How does a small protein cover an oily surface that is fringed with charges and includes the exposed edge of a strand? It has to fit nonpolar side chains together while leaving polar groups with partners or with water. That is the problem posed by this site on a type III secretion system SseB-like protein from Pseudonocardiaceae.

The target sequence, which may be one domain of the protein: MTGTREPISAEDALRRFPELGALVALRDRQWRFHLLTEDDELVAVAATNTEERYTDAVFVFDQHHVLANRLVEDGVVWMKDGSDLVEVVNDLLSLPAPGEPGAPNLVIRPTSLWIP

The starting minibinder, 68 residues long: MKKYRTKEEVLEEVEREYGEEAREYLEAIFEILDPSEFTPSALEDYKDLGIIAGNPKLREKFLKKLKQ

The predicted pose of the binder on its target:
Amino acid sequence: MTGTREPISAEDALRRFPELGALVALRDRQWRFHLLTEDDELVAVAATNTEERYTDAVFVFDQHHVLANRLVEDGVVWMKDGSDLVEVVNDLLSLPAPGEPGAPNLVIRPTSLWIP
Amino acid sequence: MKKYRTKEEVLEEVEREYGEEAREYLEAIFEILDPSEFTPSALEDYKDLGIIAGNPKLREKFLKKLKQ
């Protein structure tokens, strides 16, 4: 009965962190999951879904820092960051497809953004 | 290629770098999503797509490592 580390169950994990149900929803939608690393250091857990004309991504940097975006050929057309994984995922999943009414069209071109 | 990076090795690294709370969250993610379903990914794949730019605080931490 010491304070040893014990594996938590999936039920205990969802009870403690119910927002992780949003990741289960992405898995059920067959999104791919990634351990995003730099120099062998974990930076984020990421989930992606590639459609014909766009790629959606969700990044979990920690419990209170998440980001989602939609990328098309010309750049990022939608982006939302926040501390609420459920809200961020739901907003992403509610976006109209490219070319439909209301589809996001804000473009941030990666090359101009990544020049330090 | 990093086959010897086990679930426990990743969790220990996260605990060392980011603390026990971060480890506990990642461990919960691994219990909900089987770690065998994760693919390895390099930061460069996501940097080129501009995907990480939306969180300035985490982006700055991320870019600090890139300047190394």

All structures here are predicted, and changes in binding are a computational model's judgement, not measurements. Each round mutates the baseline, the best design so far. Residues belong to the binder unless marked as the target's.

Round 1. What do E17R, L33F and K57E do together? E17 sits near the like charge of target E41, L33 in helix 2 touches target L23, R27 and F33, and K57 has no steady partner.

Result: Predicted binding is stronger, and this becomes the baseline. R17 forms a salt bridge with target E41, binder F33 adds target V24, and E57 stays free as the pose shifts. Turning repulsion into attraction and enlarging a nonpolar side chain may both help.

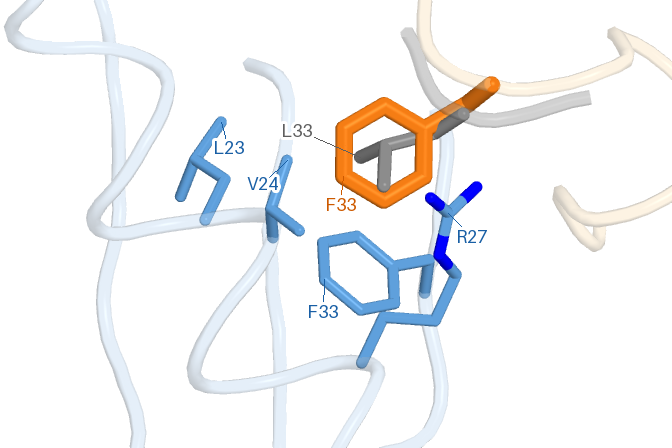
L33F with target L23, V24, R27 and F33; the old side chain is gray, the new one orange and the target's residues blue. Dashes in these pictures mark polar contacts in a single prediction; the text goes by what most predictions agree on, which may be fewer bonds.

Round 2. I29 in helix 2 rests on target L20, loop residue I52 meets target M79, and K65 is free. How do I29Y, I52L and K65A fare?

Result: The predicted effect is negative. Y29 meets target L23 and V45 instead of L20, L52 keeps its partner, and T39 loses a backbone hydrogen bond to target L35. The larger ring may disturb the fit nearby.

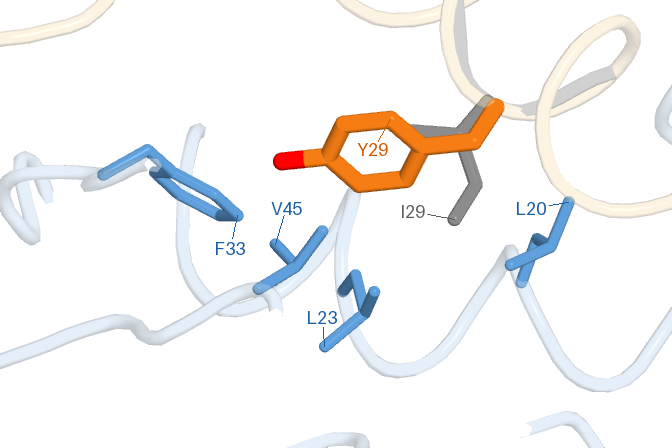
I29Y with target L20, L23, F33 and V45.

Round 3. What about I32Y with L43M? I32 in helix 2 lies among target A10, A13, L14 and L20, while L43 in strand 2 touches target L36 and E38.

Result: Predicted affinity decreases. M43 preserves the leucine's contacts, and Y32 adds hydrogen bonds to the backbone of target A10 and L14. A bulky, polar-tipped ring may suit this nonpolar patch less well despite those bonds.

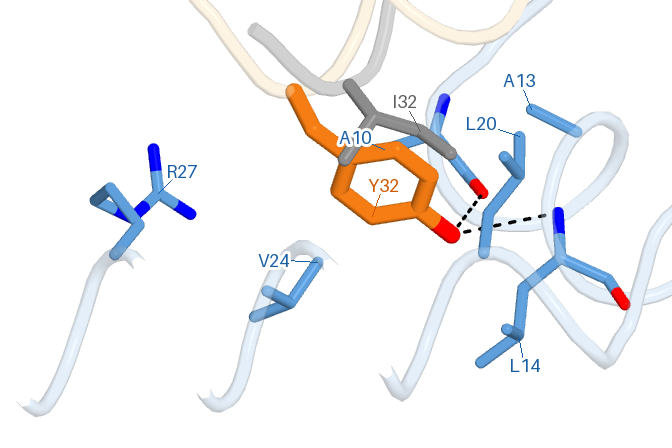
I32Y with target A10, A13, L14, L20, V24 and R27.

Round 4. Y25 hydrogen-bonds to target E19, I32 occupies its nonpolar patch, and T39 pairs with the backbone of target F33 and L35. What follows from Y25F, I32N and T39I?

Result: The design is predicted to bind worse. F25 keeps the ring contacts but cannot make the hydrogen bond, N32 loses target A13 and L20, and I39 retains the pairing. Either loss in helix 2 could be responsible.

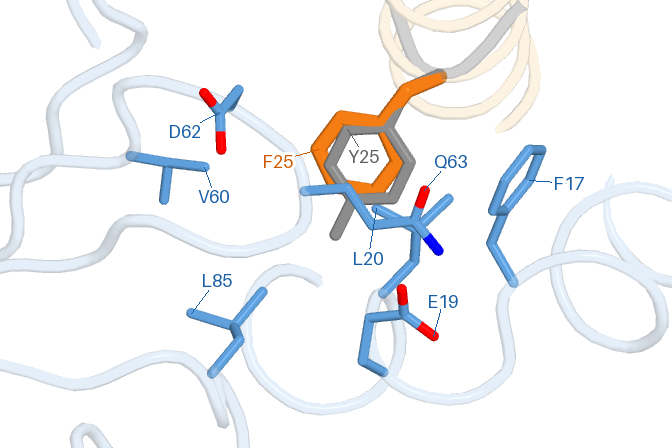
Y25F with target F17, E19, L20, V60, D62 and Q63.

Round 5. How does the interface respond to F30N and Y46F? F30 leans on target L35, and loop residue Y46 touches target L36 and hydrogen-bonds to target H34.

Result: Predicted binding is reduced. N30 has no lasting contact, and F46 gains target T48 and F59 but gives up the hydrogen bond. Removing a ring from target L35 is one plausible cost, the missing hydroxyl another.

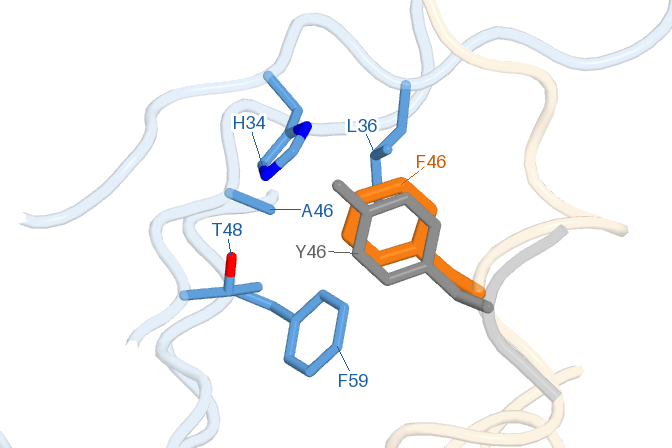
Y46F with target H34, L36, T48 and F59.

Round 6. R5 hydrogen-bonds to the backbone of target D40, and E13 in helix 1 lies near acidic target E41. Do R5N and E13H change anything?

Result: Predicted binding is essentially unchanged, so the baseline stays. H13 rests against target E41, while N5 lets go. Relief of repulsion may offset the lost bond, or neither may matter much.

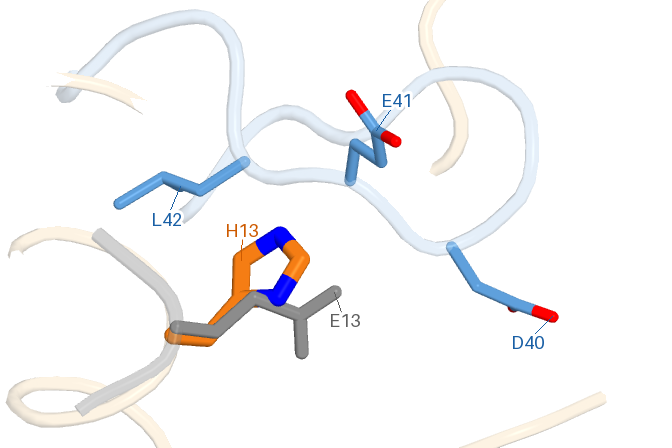
E13H with target D40, E41 and L42.

Round 7. What happens with E31D and I32R in helix 2? E31 touches target I8, and I32 sits against target A10, A13, L14 and L20.

Result: Predicted binding is far weaker. The binder cannot be placed reliably, so its new contacts are unknown. The cost of putting a long, charged arginine among nonpolar residues is a likely cause.

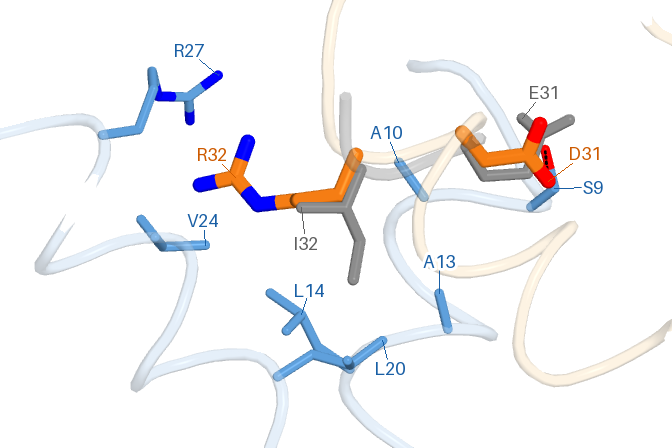
I32R and E31D with target S9, A10, A13, L14, L20, V24 and R27.

Round 8. Neither R59 nor K65, both in helix 3, consistently reaches the target. What do R59T and K65E bring?

Result: The predicted effect is neutral. The pose shifts, but both new residues remain unengaged, which probably explains why the charge changes are tolerated.

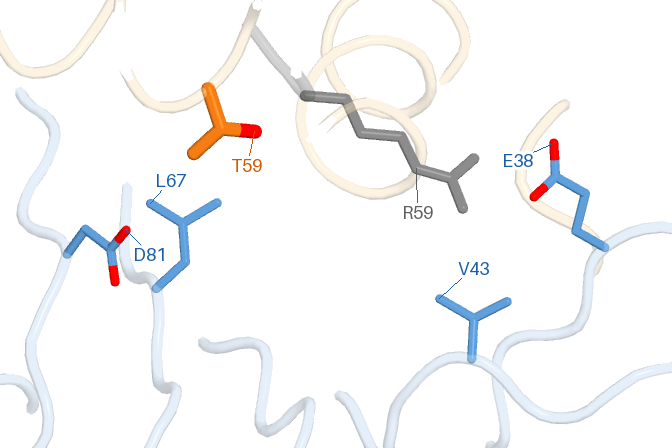
R59T with target E38, V43, L67 and D81.

Round 9. How about L58V and F62L, at two more helix 3 positions without steady partners?

Result: Predicted affinity stays about level. V58 grazes target L67, L62 meets target F61, and K65 gains a salt bridge to target D62. These added contacts bring no evident advantage.

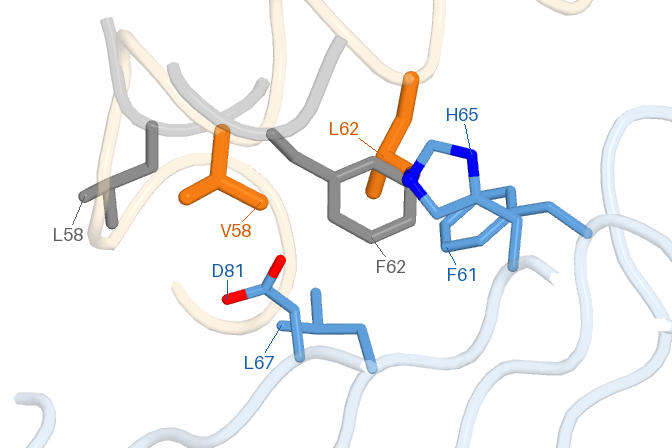
F62L and L58V with target F61, H65, L67 and D81, the old binder overlaid on the new pose.

Round 10. L26 brushes target L42 and V45, loop residue F38 covers target F33, H34, L35 and V45, and A53 is free. What is the effect of L26A, F38I and A53V?

Result: Predicted binding is weaker. A26 loses contact, I38 misses target V45, and V53 only skims target F59. The pose shifts, and E37 loses its salt bridge to target R27. Shrinking two side chains near target V45 may loosen the packing.

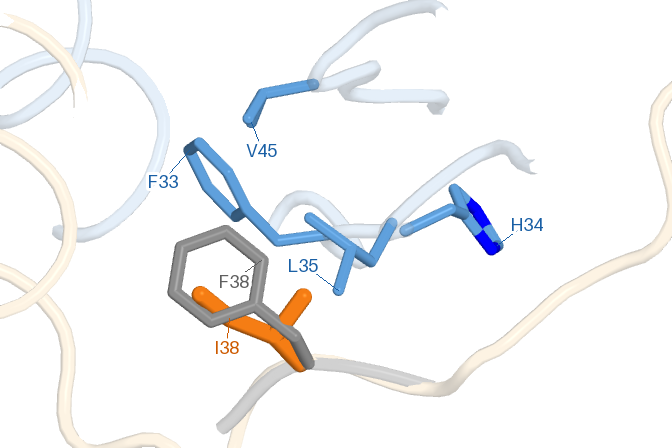
F38I with target F33, H34, L35 and V45.

Round 11. Do K2H and R5H matter? K2 has no partner, whereas R5 bonds to the backbone of target D40.

Result: The design is predicted to bind about as well. Neither histidine engages the target, suggesting, along with round 6, that the arginine's hydrogen bond is dispensable.

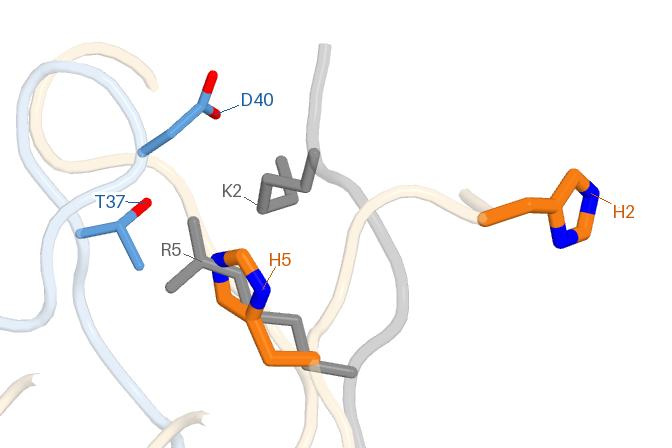
R5H and K2H with target T37 and D40.

Round 12. E13 still faces target E41, and S41 in strand 2 pairs with the backbone of target L35 and T37. Where do E13S and S41V lead?

Result: Predicted affinity increases, and both mutations join the baseline. S13 hydrogen-bonds to target E41, although R17 loses its salt bridge there. V41 keeps the pairing and touches target H34 in a shifted pose. Removing a like charge and adding valine, which favors strands, could each contribute.

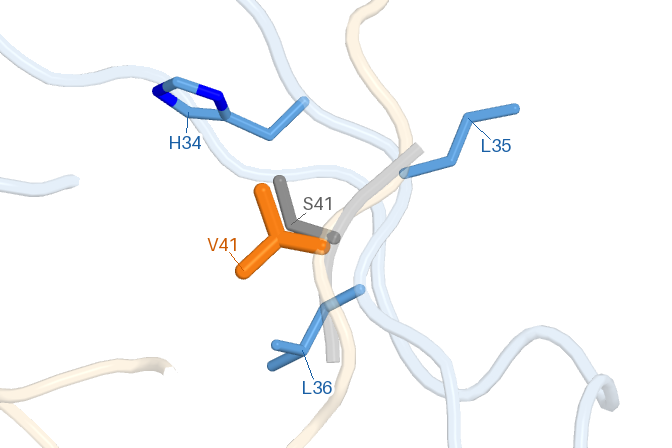
S41V with target H34, L35 and L36.

Round 13. What comes of G54K and K65L, in a loop and helix 3, where neither old residue holds the target?

Result: There is little change in predicted binding, and the baseline stands. K54 stays free, while L65 settles against target F61 and L67. The contacts do not explain why this packing earns nothing.

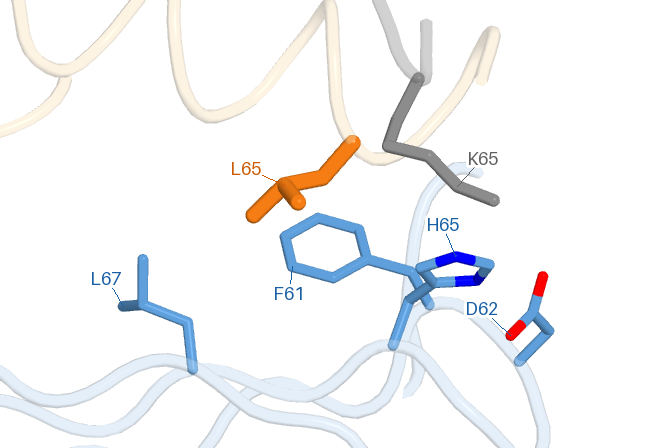
K65L with target F61, D62, H65 and L67.

Round 14. Y4 in strand 1 and E57 in helix 3 also lack regular partners. How do Y4F and E57K compare?

Result: Predicted affinity is about the same. F4 reaches target L35, and K57 remains free. Restoring this lysine at no apparent cost suggests that round 1 owes its gain to the other mutations.

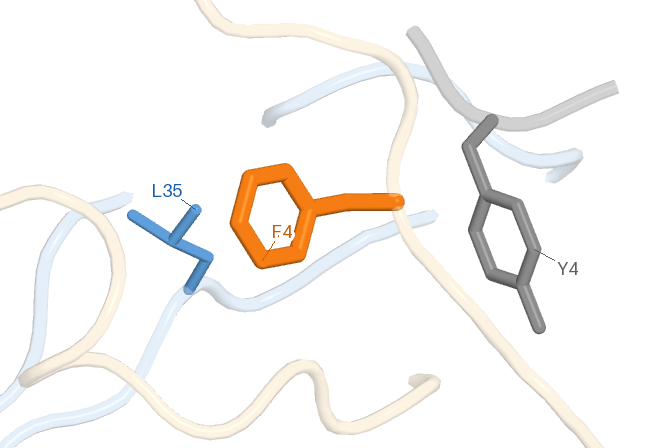
Y4F with target L35, the old binder overlaid on the new pose.

Round 15. What do K47I, L49H and L66I do? Loop residues K47 and L49 are unengaged, and L66 just reaches target E38.

Result: The predicted effect is negligible. I66 lies against target E38 and V43, while I47 and H49 find no partner. These positions seem peripheral in this pose.

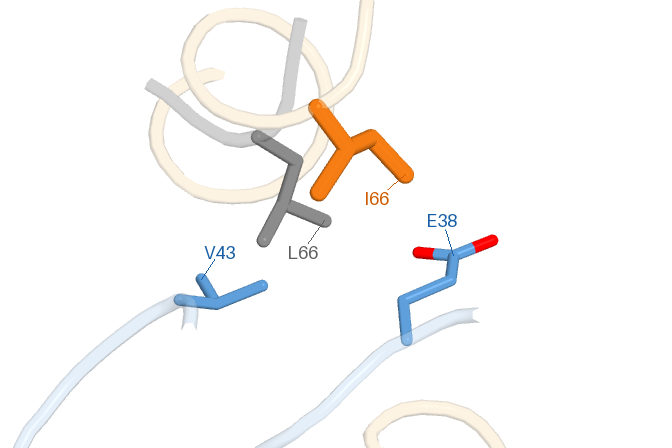
L66I with target E38 and V43.

Round 16. I32 touches target A10, A13, L14 and L20, and binder F33 touches target L23, R27 and F33. What happens with I32E and F33W?

Result: Predicted affinity decreases sharply. E32 leaves all four nonpolar partners for target V24 and a salt bridge with target R27, which E37 no longer makes. W33 keeps the old contacts and adds target V24. The charge at position 32 is the likelier culprit, though the larger ring may contribute.

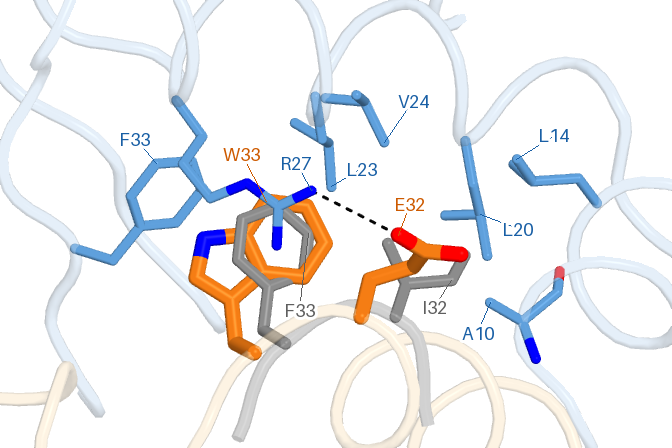
I32E and F33W with target A10, L14, L20, L23, V24, R27 and F33.

Round 17. How do the loop mutations F38K and I52F play out? F38 covers target F33, H34, L35 and V45, and I52 lightly contacts target L67.

Result: Predicted binding is improved, making this the baseline. K38 has no steady contact, while F52 meets target F59. The pose shifts: K3 forms a salt bridge with target D40, I29 gains target L23 and V45, and I32 leaves target A10, A13 and L14. The benefit may come from the aromatic pairing or from this wider resettling.

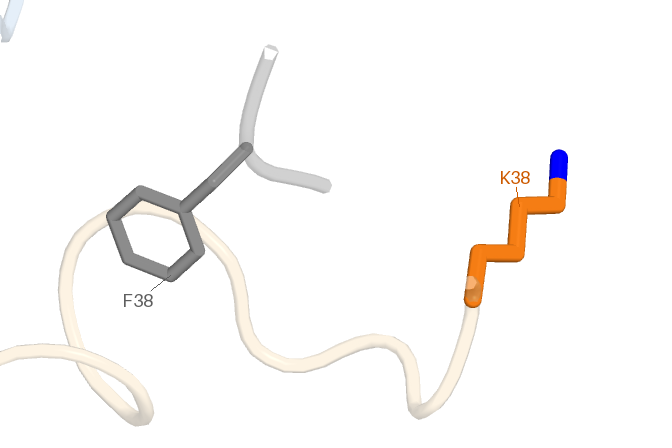
F38K, with the old binder overlaid on the new pose and no target residue near enough to draw.

Round 18. S13 hydrogen-bonds to target E41, and loop residue P40 has no partner. What follows from S13E and P40Q?

Result: The predicted effect is strongly negative. E13 loses the bond and Q40 touches target L35, which V41 and L43 release as the pose moves. Y18 trades the backbone of target L42 for target E41, and R17 regains its salt bridge. An acid near an acidic loop, or the loss of proline's rigidity, could explain the decline.

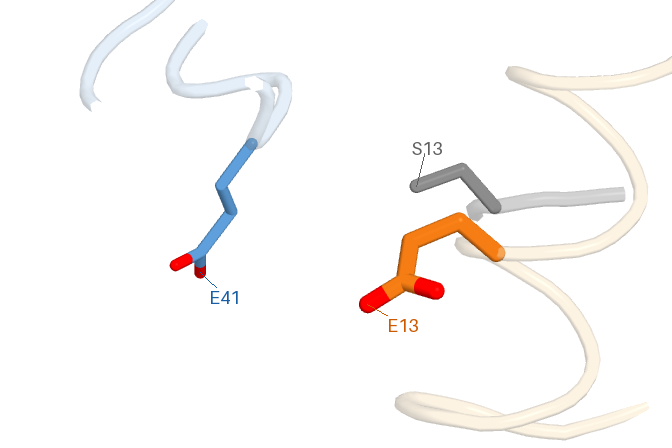
S13E with target E41.

Round 19. What about V41L and N55G? V41 rests on target L35, and loop residue N55 skims target L71, G75 and V76.

Result: This variant is predicted to bind worse. L41 keeps its partner and G55 has none. In helix 3, L58 loses target N69 and L71 and K61 loses target M79, although F62 and L66 gain contacts. A more flexible loop may let that helix slip.

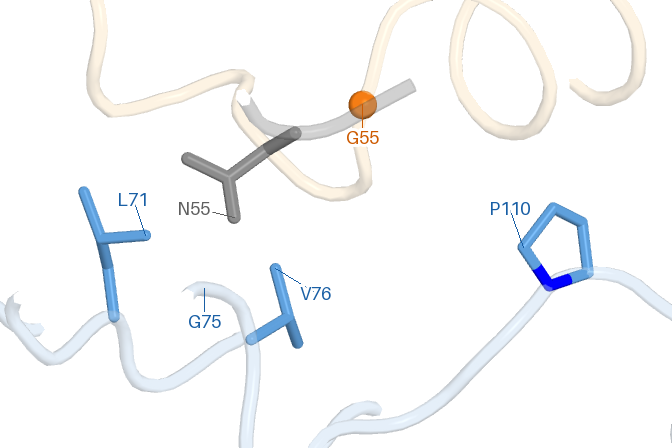
N55G with target L71, G75, V76 and P110.

The best design is the one from round 17, carrying E13S, E17R, L33F, F38K, S41V, I52F and K57E. It is predicted to bind far better than the start, with a confidently modelled interface.

Its sequence: MKKYRTKEEVLESVERRYGEEAREYLEAIFEIFDPSEKTPVALEDYKDLGIFAGNPELREKFLKKLKQ

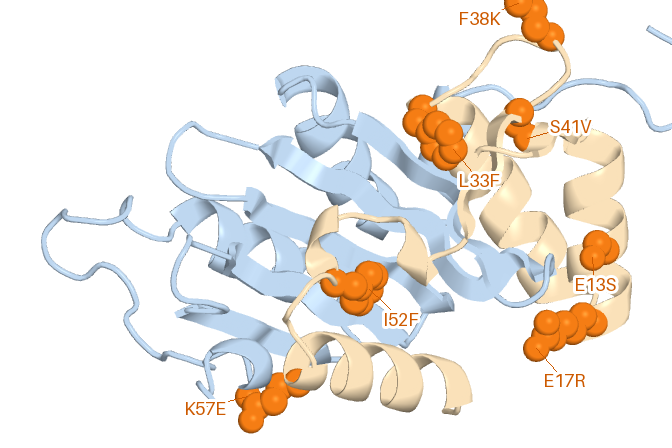
The whole final complex, with the target pale blue, the binder pale orange and side chains that differ from the start as orange spheres.

What does this target want? Because the mutations come in groups, preferences at single positions are inferences. The predictions favor a largely nonpolar face on helix 2: I29 and I32 against target L20 and L23, aromatic F30 and F33 against target L35, and Y25 offering its hydroxyl to target E19. Position 32 gives the most consistent signal, since every design replacing its isoleucine has weaker predicted binding, most of all when the replacement is charged.

Beside acidic target D40 and E41, the predictions favor hydrogen-bond donors and positive charges, as in K3, S13 and R17. Along the target's strands, they favor V41 on target L35, backbone pairing with target L35 and T37 (supplied in the best design by E44 and Y46), and aromatic F52 and F62 on target F59. A ring at position 38 is not required when F52 is present.

The predictions argue against charged, polar or bulky residues at 32 and an acid at 13, and suggest caution in replacing P40 or putting glycine at 55. Extra contacts on helix 3 are not by themselves enough to raise predicted affinity.